# A nanobody against a TonB C-terminal domain-containing protein

The target was a TonB C-terminal domain-containing protein from Komagataeibacter nataicola.

Target sequence: MKLNHPIGAALLLAVTGWASLARTAIAGDLQTYIQVTVTSPYGPAFNRKIANAINKVTYYPLESSRHGEQGIASVHVVVRNSDGVVTSHRLTRATGFYYLDVQSCLAASRYIHLPTNPRLTTDYYTADVDFHYLMARTP

Starting nanobody, numbered sequentially rather than by an antibody scheme: QVQLQESGGGLVQAGGSLRLSCAASGSISSSNIMGWYRQAPGKQREFVAISIDEYTYYAGSVKGRFTISRDNAKNTVYLQMNSLEPEDTAVYYCNVFDGPPSYWGQGTQVTVSA

The two are predicted to dock like this:
């Protein structure tokens, strides 16, 4: 499980119009973790490339960490294979927490260029992206 | 490029109801995030209600009183506001996200008198 911090995320949230979220709340030893996994028919190496690209822009929203919000969100994406642009995304599984579900959709949105696959003959590919938001105390 | 037109604001007595509408026009793919924010004088803009595909989310202060709905065929989002209170007085903004930048309406004033 990778620990992500929201440095780049503040800019993303400002662009979407809900920047200025609540102040950072840090509970002693409690840490946030995000694991991004990808399911597609194109093999584990390609799935990992997609997951890594999305993970770089995925972060734990401060309001969610402050309130202990956790869960799994799933986003279905359609990607144009010529340039990696996400042309469609849809939330297929919600955590039920506004900040987590919005962040998941933003991380899998049109401003992220995902890997292309030169072995595909189709103009588009699809993938399912799972965002696992977890909070745990360090040992 | 998307343009948003809010309507339905106005003056209403406490306990009353209003229904806001926001029609999106222009070149838009089906956006999966549409919703409402509000800003009272001297305060920061705050989340009120949003729809992400079939899922809905509400600020705690409006849950049970406000209902968001959408008509995807018309690219329109609605906010039914019941049991209005003076603290609901604000400019209400429609928001549509289809990737950065997001799109905002010009706002519609809602005023709730005691």
């Amino acid at each position: 499980m990778k620990l992500n911090h929201p440095i780049g995320a503040a800019l993303l949230l400002a662009v979407t119009g809900w920047a200025s979220l609540a102040r950072t709340a840090i509970a002693g030893d409690l840490q946030t973790y995000i694991q991004v996994t990808v399911t597609s028919p194109y093999g584990p190496a390609f799935n990992r490339k997609i997951a890594n690209a999305i993970n770089k822009v995925t972060y734990y929203p401060l309001e969610s960490s402050r309130h202990g919000e956790q869960g799994i969100a799933s986003v279905h994406v359609v990607v144009r294979n010529s340039d990696g642009v996400v042309t469609s995304h849809r939330l297929t599984r919600a955590t039920g927490f506004y900040y987590l579900d919005v962040q998941s959709c933003l991380a899998a949105s049109r401003y992220i260029h995902l890997p292309t696959n030169p072995r595909l003959t189709t103009d588009y590919y699809t993938a399912d992206v799972d965002f696992h938001y977890l909070m745990a105390r360090t040992p | 490029q998307v343009q948003l037109q809010e309507s339905g604001g106005g003056l209403v007595q406490a306990g009353g109801s209003l229904r806001l509408s926001c029609a999106a026009s222009g070149s838009i793919s089906s956006s999966n995030i549409m919703g409402w924010y509000r800003q009272a004088p001297g305060k920061q803009r705050e989340f009120v209600a949003i729809s992400i595909d079939e899922y809905t989310y509400y600020a705690g202060s409006v849950k049970g009183r406000f209902t968001i709905s959408r008509d995807n065929a018309k690219n329109t989002v609605y906010l039914q506001m019941n049991s209005l209170e003076p603290e609901d007085t604000a400019v209400y903004y429609c928001n549509v996200f289809d990737g950065p930048p997001s799109y905002w309406g010009q706002g519609t004033q809602v005023t709730v008198s005691a």

All structures and effects on binding were inferred from computer predictions, not measured.

## CDR2 and the target helix

The first variant combined Y57S and P101L. Binder Tyr57, in CDR2, lay against target Gly96, Phe97, Tyr98 and Asp101 and hydrogen-bonded to that aspartate, while Pro101 in CDR3 had no steady partner. The pair was predicted to diminish binding sharply, and no reliable pose emerged. Serine probably could not replace the ring's surface or reach, although the two changes were not separated.

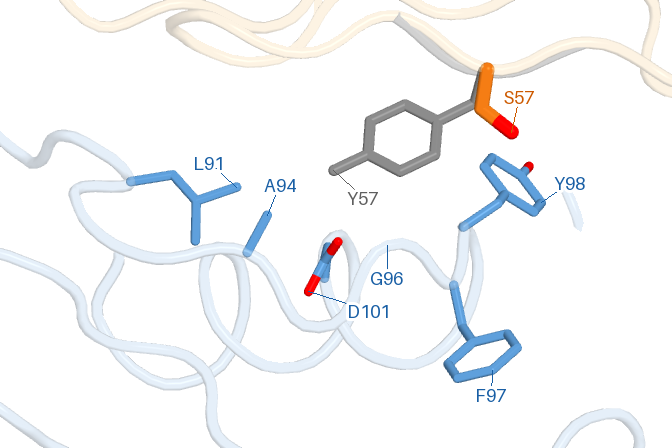
Y57S overlaid on the earlier pose, with the old side chain gray, the new one orange and target residues, including Gly96, Phe97, Tyr98 and Asp101, blue. The close-ups each come from a single predicted structure, whose polar contacts are dashed; the text follows the consensus of the predictions, so the two can differ.

I50M changed a CDR2 isoleucine that rested on target Tyr98. The predicted effect was positive, and this variant became the incumbent. Met50 touched both Tyr98 and Val102 of the target, suggesting that a longer, flexible side chain covered this hydrophobic patch better. Elsewhere, the backbone of binder Asp98 gained a hydrogen bond to target Tyr111, while binder Tyr37 lost one to target Tyr98.

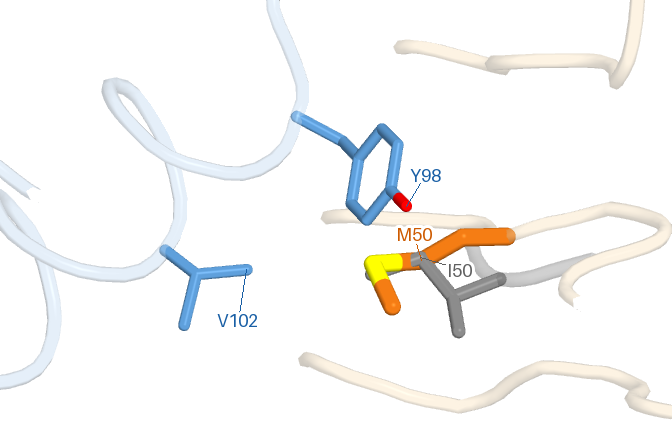
I50M beside target Tyr98 and Val102.

## CDR1 and CDR2 along the target strand

S31D put a negative charge in CDR1, where Ser31 had made no lasting target contact. The variant was predicted to bind much more weakly. Asp31 lay against target His89, hydrogen-bonded to its backbone and formed a salt bridge with target Arg110, but binder Asn32 lost its hydrogen bond to His89. The new contacts may not have repaid that loss and the cost of stripping water from a carboxylate.

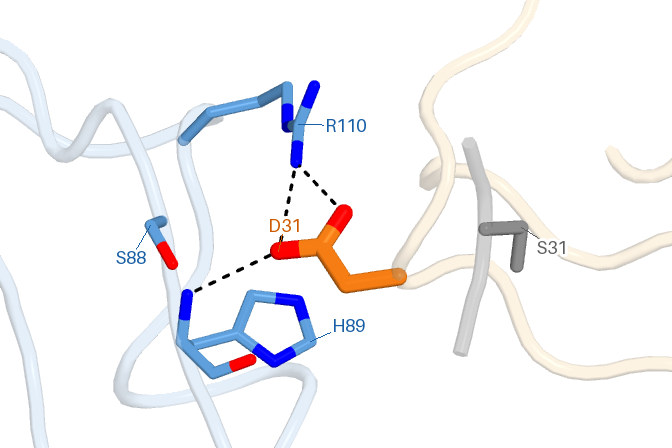
S31D with target Ser88, His89 and Arg110.

In I52L, the change fell on a CDR2 isoleucine nestled among target Leu91, Asp101 and Val102. The predicted effect was strongly negative, and the binder could not be placed with confidence. Leucine matches isoleucine in size but branches farther from the backbone, so this site probably depended on shape as well as hydrophobicity.

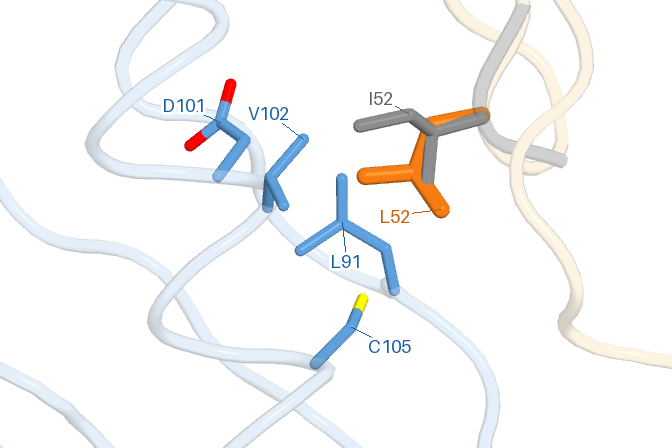
I52L overlaid on the earlier pose, with target Leu91, Asp101, Val102 and Cys105.

S30P and D53S came together. Binder Ser30 grazed target Arg110, while binder Asp53 leaned on target Arg90 and hydrogen-bonded to the backbone of target Leu91. This combination was predicted to diminish binding greatly. Pro30 brushed target Thr87, and Ser53 kept the backbone bond but left Arg90; binder Asn32 also lost its bond to target His89. Either removing an acid beside an arginine or stiffening CDR1 could have been responsible.

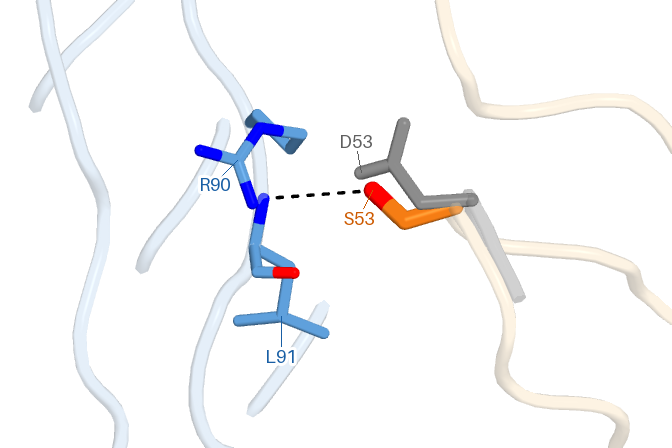
D53S beside target Arg90 and Leu91.

## CDR3 and its neighboring loops

Y57P and F97P replaced two binder rings: Tyr57, which spanned target Gly96 to Tyr98 and bonded to target Asp101, and Phe97 in CDR3, which covered target Val102 and Leu106. Much weaker binding was predicted, with no dependable pose. The prolines removed aromatic surface and restricted the backbone, and either change might have disrupted the fit.

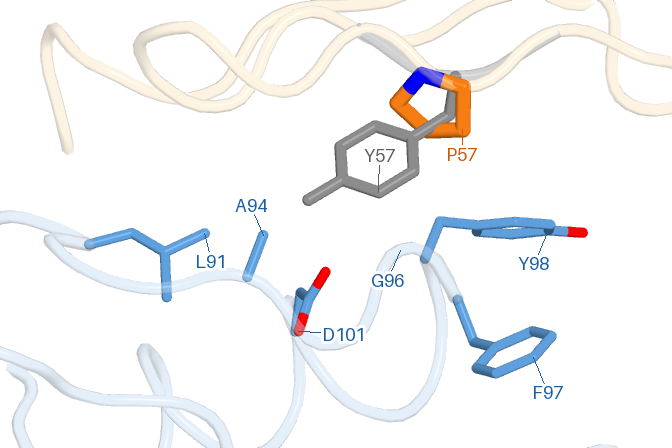
Y57P overlaid on the earlier pose, with target Gly96, Phe97, Tyr98 and Asp101.

S102D altered a CDR3 serine with no consistent target contact. The change was predicted to boost binding, and it joined I50M in the incumbent. Asp102 had no steady partner either, so the contacts did not explain the gain.

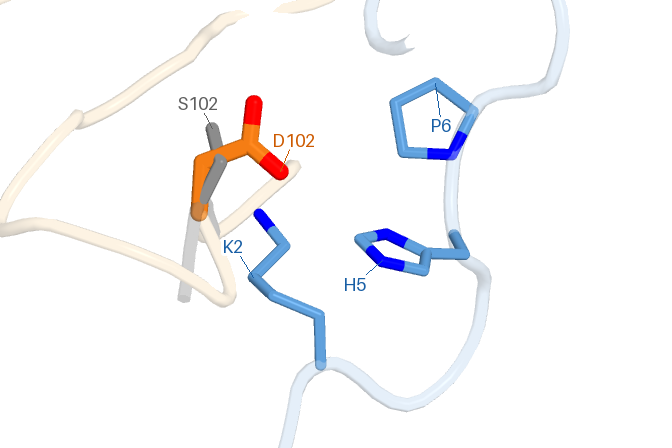
S102D, with the old binder overlaid on the new pose and target Lys2, His5 and Pro6 drawn.

The next variant paired S31D with G99R. Binder Ser31 still had no steady partner, and Gly99 in CDR3 only skimmed target Leu106 and Tyr111. The predicted effect was large and negative. Asp31 engaged target His89 and Arg110, while Arg99 pressed against that same arginine, bringing like charges together. The pose shifted, breaking the hydrogen bonds from binder Asn32 and Tyr55 to target His89 and Thr92, respectively, and parting binder Phe97 from target Val102. Repulsion may have contributed, but S31D had already been costly alone.

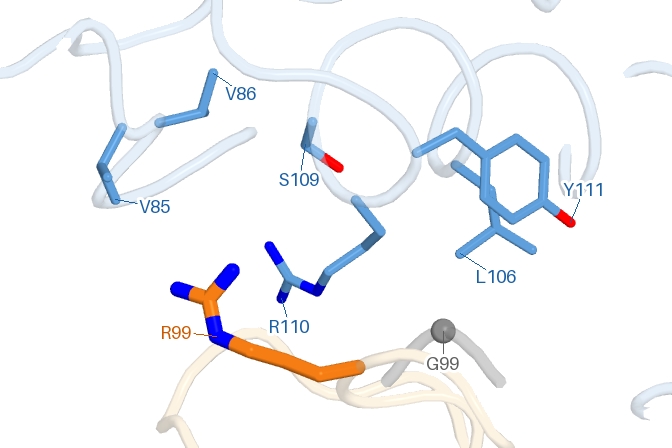
G99R with target Leu106, Ser109, Arg110 and Tyr111.

S31D was then tried alone in the incumbent carrying Asp102, again replacing an unengaged serine. It was predicted to diminish binding severely. Asp31 hydrogen-bonded to both the backbone and side chain of target His89, the pose moved, and binder Asn32 lost its bond to that histidine. The aspartate seemed to compete with its own neighbor.

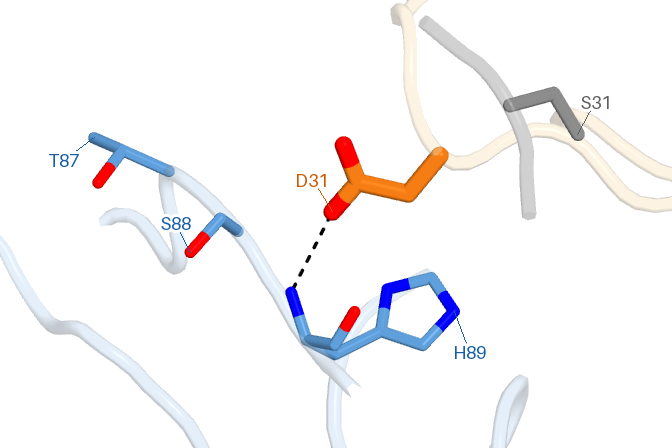
S31D with target Thr87, Ser88 and His89.

Another variant combined S31D, at that unengaged serine, with D98T. Binder Asp98 had a salt bridge to target Arg110 and, through its backbone, a hydrogen bond to target Tyr111. The variant was predicted to bind far more weakly. Thr98 held no steady contact, and Asp31 again bonded to target His89 as binder Asn32 lost its bond. Either site could have accounted for this result.

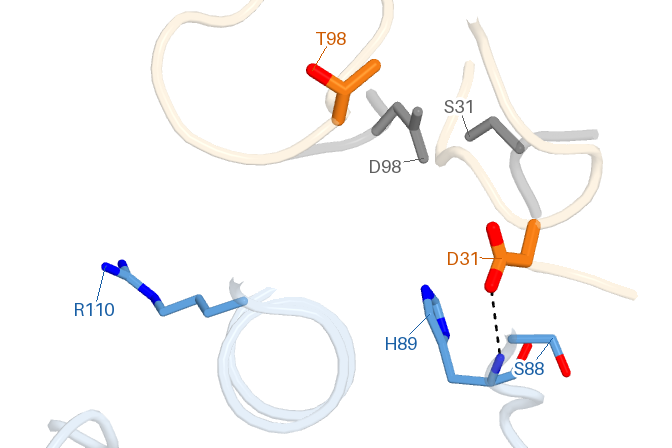
S31D and D98T with target Ser88, His89 and Arg110.

D98T by itself replaced the same aspartate, with its links to target Arg110 and Tyr111. Predicted binding was essentially unchanged, and the incumbent stayed. Thr98 only brushed target Leu106, while binder Asn32 gained packing against target His89. The salt bridge thus appeared dispensable, pointing to S31D as the main liability in the preceding pair.

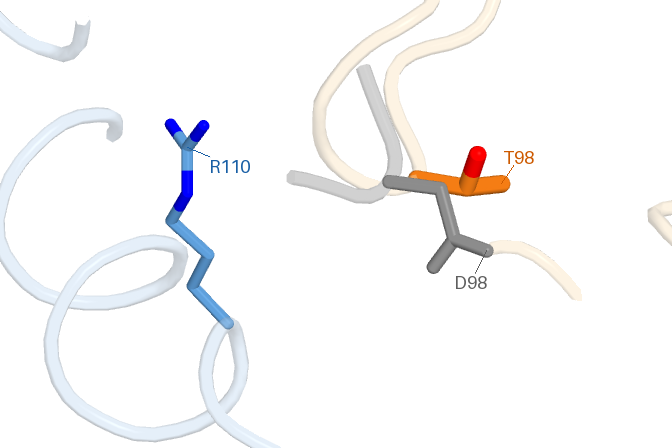
D98T with target Arg110.

## CDR2 at the strand edge

Y55L changed a binder tyrosine that stretched along target Leu91, Thr92, Arg93 and Ala94 and hydrogen-bonded to the Thr92 backbone. The predicted effect was strongly negative, leaving no trustworthy pose. Leucine offers neither a flat ring nor a hydroxyl, and both probably helped tyrosine fit this strand.

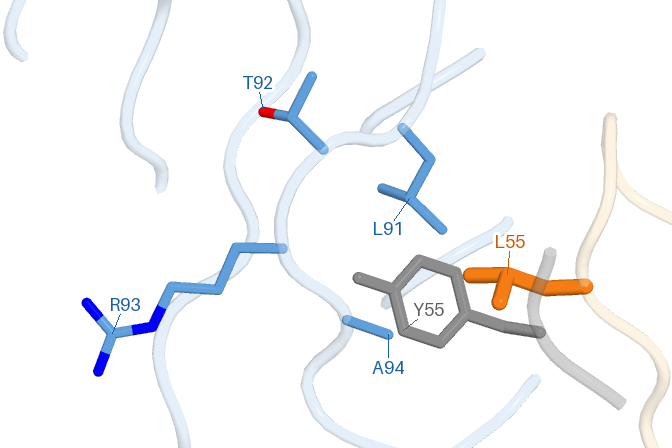
Y55L with target Leu91, Thr92, Arg93 and Ala94.

D53S, now without S30P, replaced the binder aspartate that touched target Arg90 and bonded to the backbone of target Leu91. It was predicted to diminish binding greatly. Ser53 kept that bond and lay against Leu91 instead of Arg90. The pose shifted, binder Asn32 lost its bond to target His89, and binder Met50 left target Val102. Both Ser53 variants suggested that an acid near Arg90 helped to position the binder.

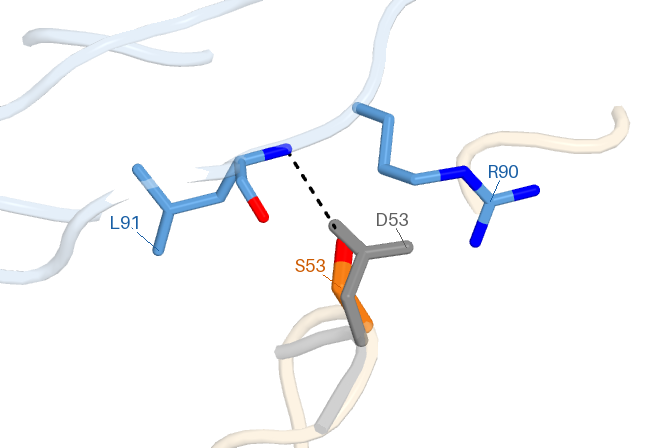
D53S with target Arg90 and Leu91.

## The helix face and its adjoining loop

F97I and P100R were made together in CDR3. In the incumbent, binder Phe97 touched target Val102, and binder Pro100 had no persistent contact. The variant was predicted to bind more tightly and became the incumbent. Ile97 reached target Val102 and Leu106, while Arg100 found no steady partner. Binder Asn32 gained packing against target His89, although binder Glu54 lost a salt bridge to target Arg90 and binder Asp98 lost its backbone bond to target Tyr111. Isoleucine may have suited the aliphatic helix face, but neither change was tested alone.

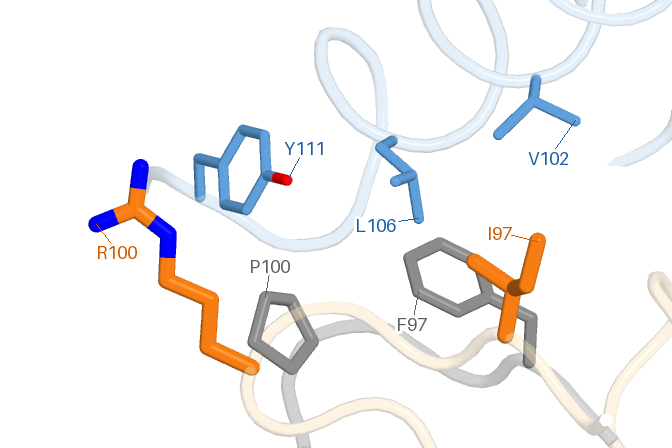
F97I and P100R with target Val102, Leu106 and Tyr111.

Y57K substituted lysine for the binder tyrosine lying across target Gly96, Phe97, Tyr98 and Asp101. Binding was predicted to be far weaker, and the pose was uncertain. Lysine could in principle pair with the aspartate, but its thin, flexible chain was probably a poor substitute for the ring.

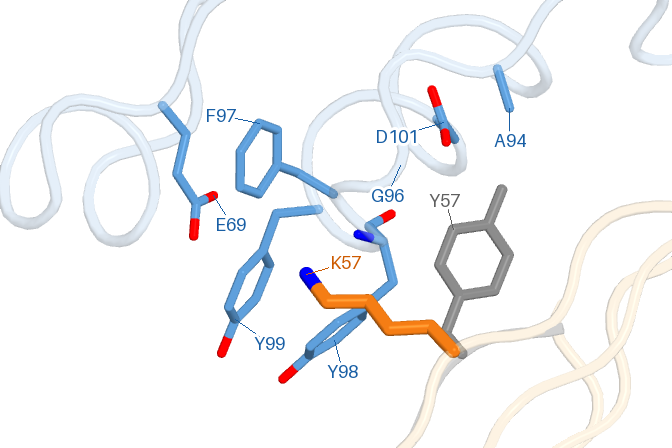
Y57K overlaid on the earlier pose, with target Gly96, Phe97, Tyr98 and Asp101.

Y57S alone shortened the same side chain, which covered that target loop and hydrogen-bonded to target Asp101. The predicted effect was heavily negative, with no reliable placement. Serine was therefore damaging without P101L, and every replacement tried here was consistent with a need for tyrosine's ring, its well-placed hydroxyl, or both.

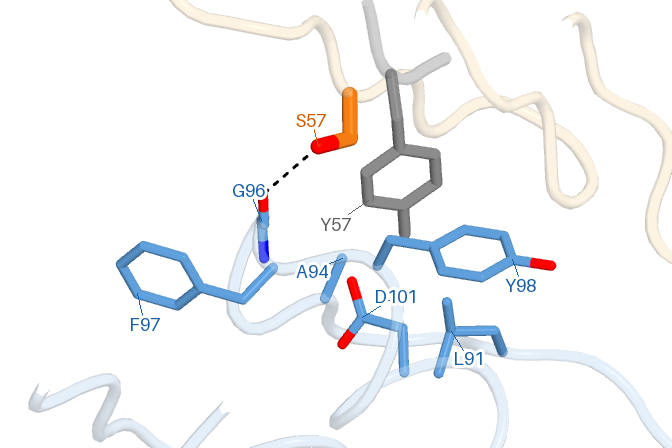
Y57S with target Gly96, Phe97, Tyr98 and Asp101.

## The interface as a whole

The best design carried I50M, F97I, P100R and S102D. It was predicted to bind much more tightly than the starting nanobody, with a confidently modelled interface.

Final sequence: QVQLQESGGGLVQAGGSLRLSCAASGSISSSNIMGWYRQAPGKQREFVAMSIDEYTYYAGSVKGRFTISRDNAKNTVYLQMNSLEPEDTAVYYCNVIDGRPDYWGQGTQVTVSA

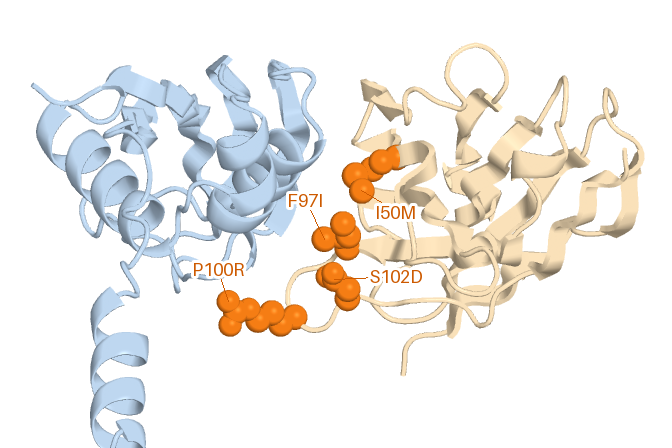
The final complex, with the target pale blue, the binder pale orange and side chains that differ from the start as orange spheres.

The predictions favored an interface carried by CDR2: tyrosines at 55 and 57 for packing and hydrogen bonding, isoleucine at 52 for shape, and aspartate at 53 beside target Arg90. They also favored hydrophobic cover for target Tyr98, Val102 and Leu106, supplied in part by binder Met50 and Ile97, though Ile97 was assessed only alongside Arg100. Aspartate at binder position 102 helped for no evident reason, and binder position 98 tolerated threonine.

The predictions disfavored the non-aromatic replacements tried for either tyrosine, leucine at 52 and serine at 53. They also consistently went against aspartate at 31, whose added contacts came at the expense of the hydrogen bond between binder Asn32 and target His89.